# Nanobody variants against FlaF

The target was the flagellar biosynthesis regulatory protein FlaF from Rhodobacterales.

Target sequence: MTMQNLARTAYSQPLAPSRSPRSLEYDLLARASQCLRLGWEHRSSNFASLARALQDNNALWATLAADVAEQGNGLPAPLRANLFYLYEFTQHHSRRVLSGDAGVDVLIDINTSVMRGLRGEPGGCG

Starting nanobody sequence: QLQLVESGGGLVQAGGSMRLSCAASGFVRIIIMGWHRQAPGKQRELVAKILTDLPEYDDSVKGRFTISRDNTKNTVYLQMNSLKVEDTAVYYCAALYLKGGGFYLYWGQGTQVTVSS

Structure prediction before any mutation:
Amino acid sequence: MTMQNLARTAYSQPLAPSRSPRSLEYDLLARASQCLRLGWEHRSSNFASLARALQDNNALWATLAADVAEQGNGLPAPLRANLFYLYEFTQHHSRRVLSGDAGVDVLIDINTSVMRGLRGEPGGCG
Amino acid sequence: QLQLVESGGGLVQAGGSMRLSCAASGFVRIIIMGWHRQAPGKQRELVAKILTDLPEYDDSVKGRFTISRDNTKNTVYLQMNSLKVEDTAVYYCAALYLKGGGFYLYWGQGTQVTVSS
């Protein structure tokens, strides 16, 4: 699965019937978001679960950011920059969550906006 | 919908200082704000951005420019000191924001900064 497929889906075209690469990225973002939600809800009794969820979400985003940083990625430059900025924000915000200065809602919303782009629904119901 | 209202800009002598402001309205979830610039014949380039409370700068302006954000007003400022002729450009405020389950980059109209020697 490549960021080219993600960008093509996010920007313009109705989704092709292919499932495999887009389904994997969608599933990973959905799982990361669920783990963030659960870790946040149980943070007073199981802080390690929240920390793990944040670590896993950051690792997913690091993989996405590495893909958009490659020459020959094929994605439009503005989209690549925006995705890299979201990665940087996700890293910094996760540190704020661990420090007790912020919640996870914005991380989940960021993941959801990328997931909606994978389905061809940028700016849909939210 | 997002609106960005820029203020500041104009003509300044080399070595001088100038402060740009950009007030954002119409949204509750702005993720990143920052400033880009575009000199004649060049591509638009990042100058500085702020991730909630973490400033980041292009190497060409470190130590001379300071970005700050008043989160209660969704306003970002760029204090530009020790200005050089090469800082001459149109400066654009930019905001990366979430709305309706999507993410978007919005640009201000731009303000001219001219540094004369």

All structures and binding outcomes described here were predicted by computer, and none was measured.

## The CDR3 and CDR2 loops

Trial 1 made the edit G101L in the nanobody's CDR3 (residues are numbered sequentially along each chain). The glycine had only grazed FlaF's T112, S113, R116 and G123. The variant scored far below the starting design, which remained the template, the best design so far. No reliable binding pose emerged. Leucine may have been too bulky and hydrophobic for this polar spot.

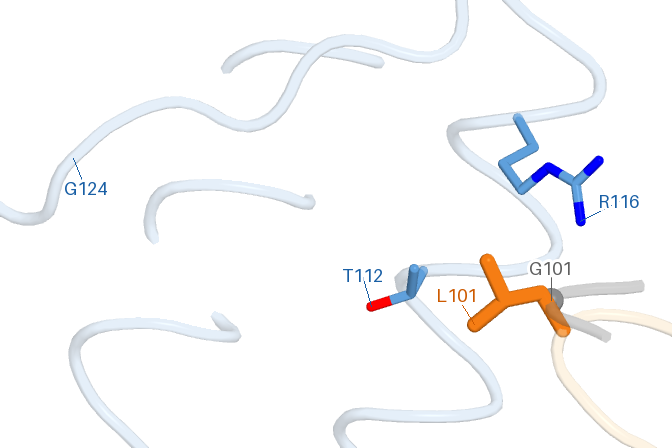
G101L is shown near FlaF's T112, R116 and G124, with the old residue in gray, the new one in orange and target residues in blue. Each close-up shows one of several predicted models, with close polar atoms joined by dashes; only those that persist from model to model count as bonds in the text.

Trial 2 introduced T52E in CDR2, where threonine had made glancing contact with the target's F89 and R96. It scored above the template and replaced it. The glutamate packed against FlaF's F89, H92, H93 and R96, with a hydrogen bond to H93 and a salt bridge to R96. Its length and negative charge probably let it engage partners that threonine could hardly reach.

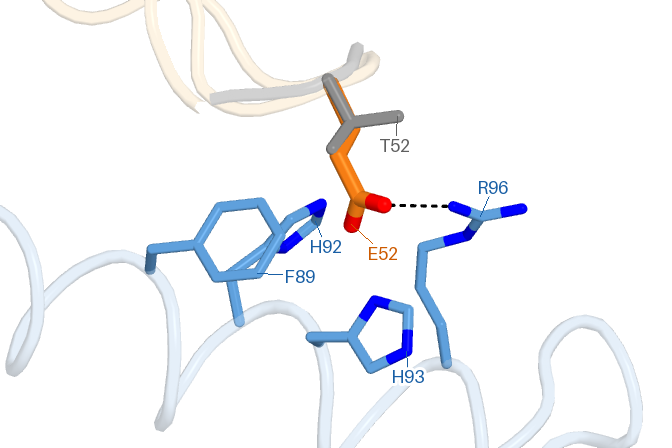
T52E is shown with the target's F89, H92, H93 and R96.

Trial 3 combined L54I+L98Y. In CDR2, L54 had rested on FlaF's H92, and in CDR3, L98 had rested on FlaF's I110. The pair scored far below the template, and the nanobody could not be placed with confidence. The tyrosine ring may have crowded the target helix, but either edit could have been responsible.

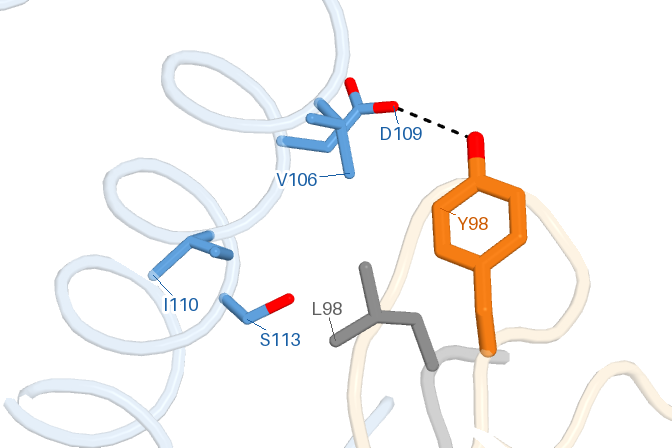
L98Y is shown beside FlaF's V106, D109, I110 and S113.

Trial 4 tested L54I+Y104F, changing the same leucine against the target's H92 and a CDR3 tyrosine that lay on the target's G126. The result was far below the template. I54 still met H92, and F104 lay against FlaF's G123 and G124. Nanobody L51 gained packing on target F89, and nanobody E52 a hydrogen bond to H92, but the backbone hydrogen bonds from L51 to H92 and from nanobody G101 to target S113 disappeared. Small loop rearrangements may have been costly, though neither edit was tested alone.

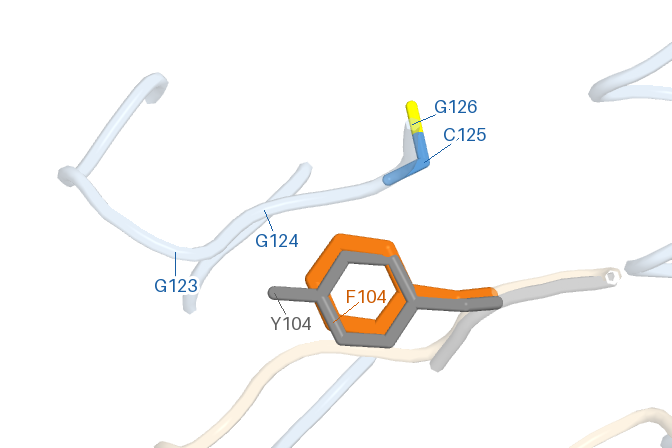
Y104F is shown with target residues G123 through G126.

Trial 5 made the edit L51F in CDR2. The leucine had packed against FlaF's E88 and H92, with its backbone hydrogen-bonded to H92. Phenylalanine scored far below the template and yielded no trustworthy pose. A larger, rigid ring probably fitted poorly where the backbone came so close to the target.

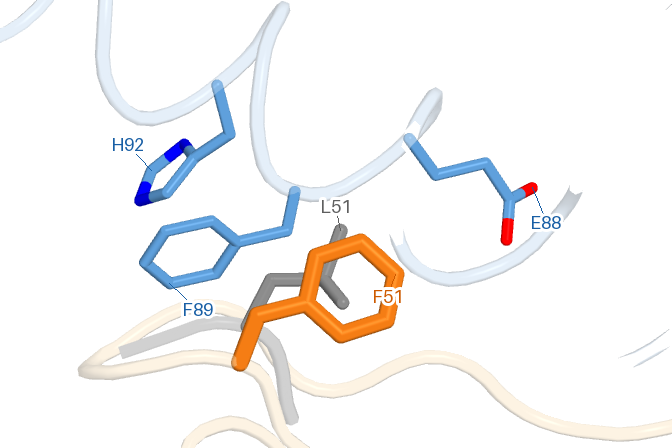
L51F is shown against FlaF's E88, F89 and H92.

## Around FlaF's D109 and R116

Trial 6 changed CDR1 with R29Y, replacing an arginine that formed a salt bridge with the target's D109. This design scored far below the template, and its position on FlaF was uncertain. Tyrosine can donate a hydrogen bond but has no positive charge, so loss of the ion pair was a likely cause.

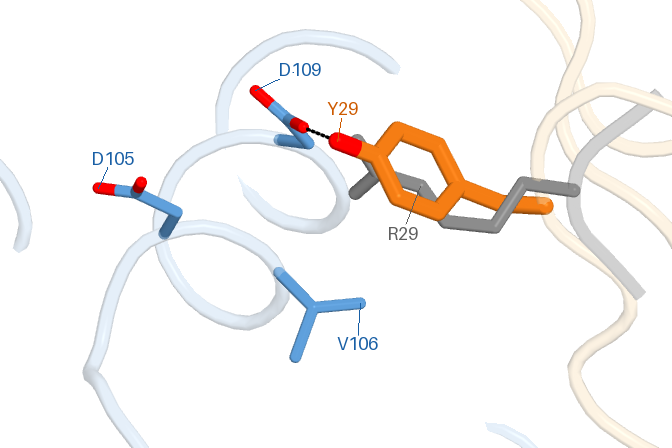
R29Y is shown near the target's D105, V106 and D109.

Trial 7 paired K99S+G101D in CDR3. The lysine had just brushed FlaF's G123, while the glycine's backbone had hydrogen-bonded to FlaF's S113. Scoring above the template, the pair was carried forward alongside T52E. S99 lightly contacted S113, and D101 lightly contacted the target's R116 and E121, which did little to explain the gain. A more negative loop may have suited R116, but no salt bridge appeared and neither edit could be credited alone. Position 101 evidently did not require glycine.

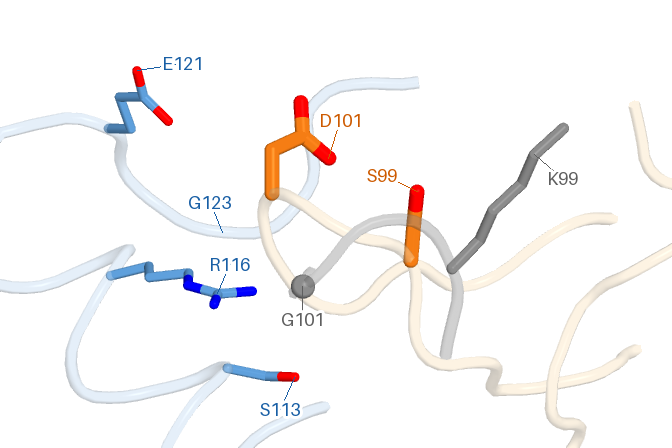
K99S+G101D is shown with FlaF's S113, R116, E121 and G123.

Trial 8, R29T, returned to the arginine paired with the target's D109. It scored far below the template. Threonine only skimmed FlaF's V106, and the salt bridge was gone. Nanobody L51 gained contact with target F89, while nanobody I32 and F103 lost target F89 and L83, respectively. Together with R29Y, this suggested that the position needed arginine's reach and charge.

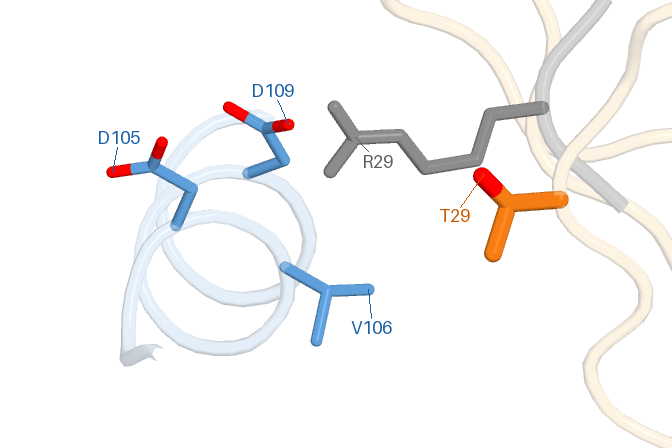
R29T is shown beside FlaF's D105, V106 and D109.

## The hydrophobic face of the helices

Trial 9 placed I32K in CDR1, where isoleucine had sat against the rings of FlaF's Y85 and F89. The lysine variant came in far below the template, with no dependable pose. Burying a charge against these rings would mean stripping away its water, probably a poor exchange for hydrophobic packing.

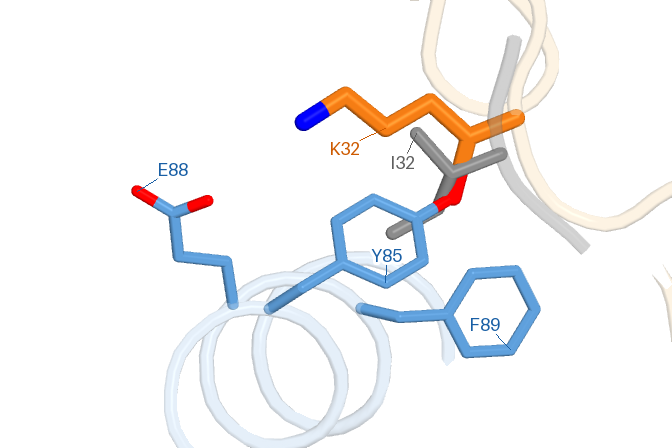
I32K is shown with the target's Y85, E88 and F89.

Trial 10 made the edits L98W+G102N in CDR3. The leucine had packed against the target's D109 and I110, and the glycine had scarcely reached the target's S113. The combination scored far below the template and gave no convincing complex. Tryptophan may have been too large, or asparagine may have restricted the loop, and the two effects could not be separated.

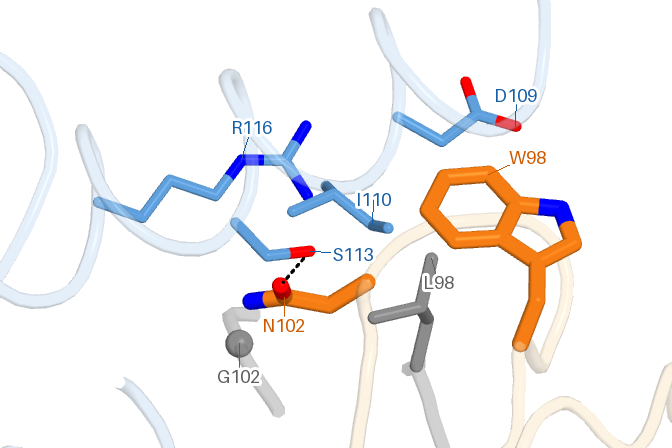
L98W+G102N is shown near FlaF's D109, I110, S113 and R116.

Trial 11 joined E52L+L96T. The glutamate had packed against FlaF's F89 and bonded with its H93 and R96, while L96 in CDR3 had covered FlaF's N82 and L86. This variant scored far below the template, and its binding geometry was unresolved. Leucine could not supply glutamate's polar bonds, and threonine offered less hydrophobic surface to L86, so either loss might have mattered.

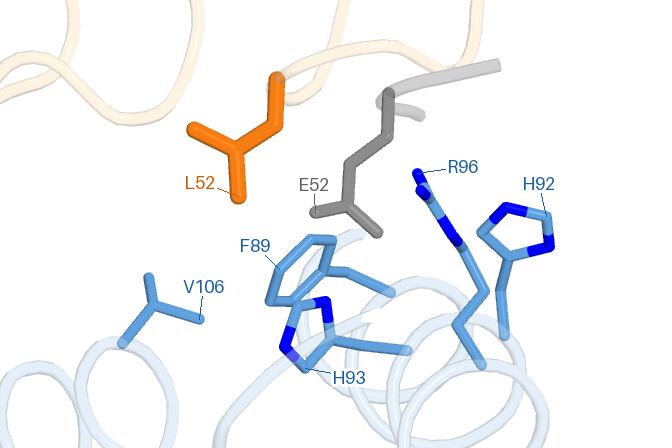
E52L is shown among the target's F89, H92, H93, R96 and V106.

Trial 12, L98G, removed the side chain that lay against the target's D109 and I110. The design fell far below the template. Glycine kept no consistent contact with FlaF. Nanobody L96 traded target N82 for Y85, and nanobody F103 lost packing on target L79 and N82 while gaining D109 and a backbone hydrogen bond to N82. Leucine therefore seemed both to fill space and to steady CDR3.

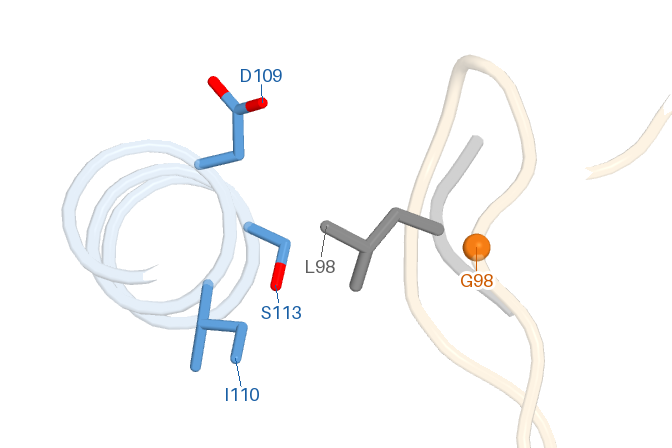
L98G is shown beside FlaF's D109, I110 and S113.

Trial 13 tested E52F+L105Q. The glutamate had engaged FlaF's F89, H93 and R96, whereas L105 in CDR3 had only grazed FlaF's N82. The pair scored far below the template. The pose shifted, with F52 against the target's F89 and V106, and Q105 brushing its P78. Nanobody I31 and I32 left F89, nanobody K49 lost its salt bridge to target E88, and nanobody R29 approached the like charge of target R116. Losing glutamate's polar bonds may have let the binder slide, although L105Q could have contributed.

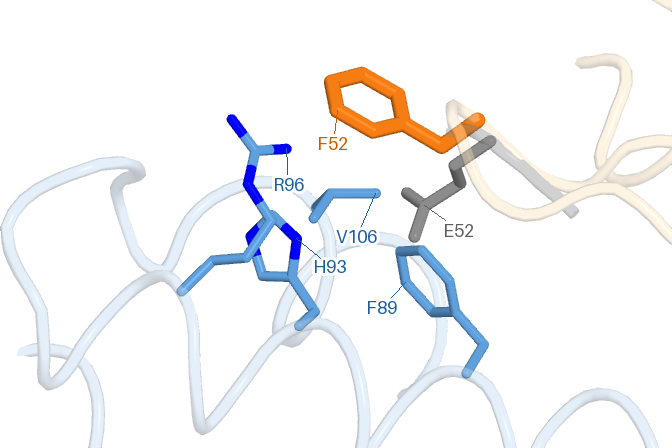
E52F is shown with FlaF's F89, H93, R96 and V106, the old binder overlaid on the new pose.

Trial 14 made the edit F103L in CDR3. The ring had nestled among the target's L79, N82, L83, L86, S113 and V114, and the backbone had hydrogen-bonded to that of target G124. Leucine scored far below the template. It retained only the packing on L86, and nanobody G100 lost its backbone hydrogen bond to target R116. The smaller side chain apparently could not fill this largely hydrophobic site.

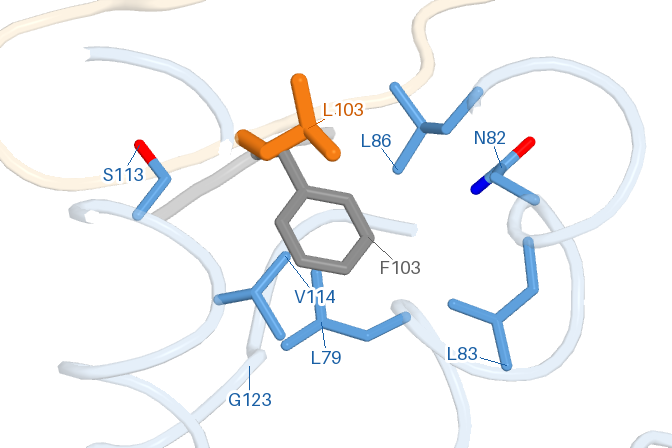
F103L is shown among FlaF's L79, N82, L83, L86, S113 and V114.

Trial 15 introduced I31L in CDR1, where isoleucine had leaned on the target's F89. It scored above the template and took its place. Leucine kept F89 and also reached FlaF's I110, while nanobody L51 gained packing on F89. The two side chains are the same size, so branching farther from the backbone probably gave the better fit.

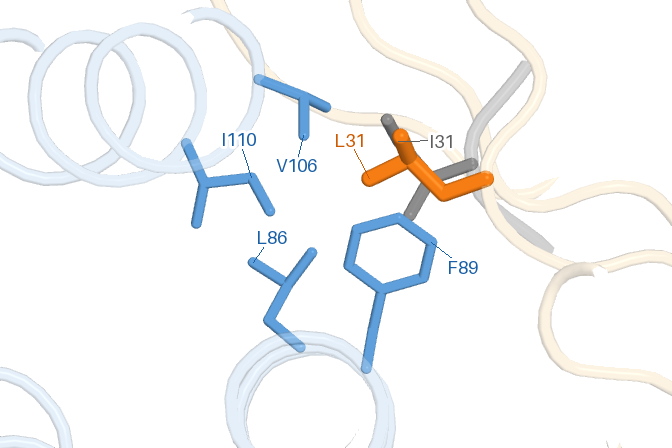
I31L is shown with the target's L86, F89, V106 and I110.

## The whole interface

The best design carried I31L+T52E+K99S+G101D. It scored far above the starting design, and its interface was predicted with confidence.

Final sequence: QLQLVESGGGLVQAGGSMRLSCAASGFVRILIMGWHRQAPGKQRELVAKILEDLPEYDDSVKGRFTISRDNTKNTVYLQMNSLKVEDTAVYYCAALYLSGDGFYLYWGQGTQVTVSS

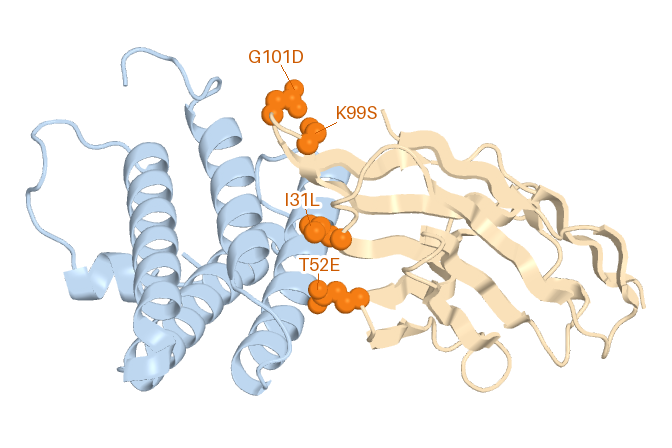
The final complex is shown with FlaF in pale blue, the nanobody in pale orange and the side chains that differ from the start as orange spheres.

The predictions favored closely fitted hydrophobic side chains on FlaF's helices. These were an aromatic ring at nanobody position 103, leucine at 31 against target F89 and I110, isoleucine at 32 against target Y85 and F89, and leucines at 51 and 98. The leucines at 54 and 96 also packed on the target, but were never changed alone.

Around this core, the predictions favored long, complementary charges, with nanobody R29 facing target D109 and nanobody E52 facing target R96 and H93. The nanobody's K49 salt bridge to target E88 and D53 hydrogen bond to target H92 were present but untested. In CDR3, the small polar pair S99 and D101 was preferred together.

The changes to avoid for predicted binding were removing the charge at 29, adding one at 32, enlarging 51, shrinking 98 or 103, and placing leucine at 101. Aromatic rings at 98, hydrophobic residues at 52 and isoleucine at 54 also fared poorly, though they were tried only alongside other edits.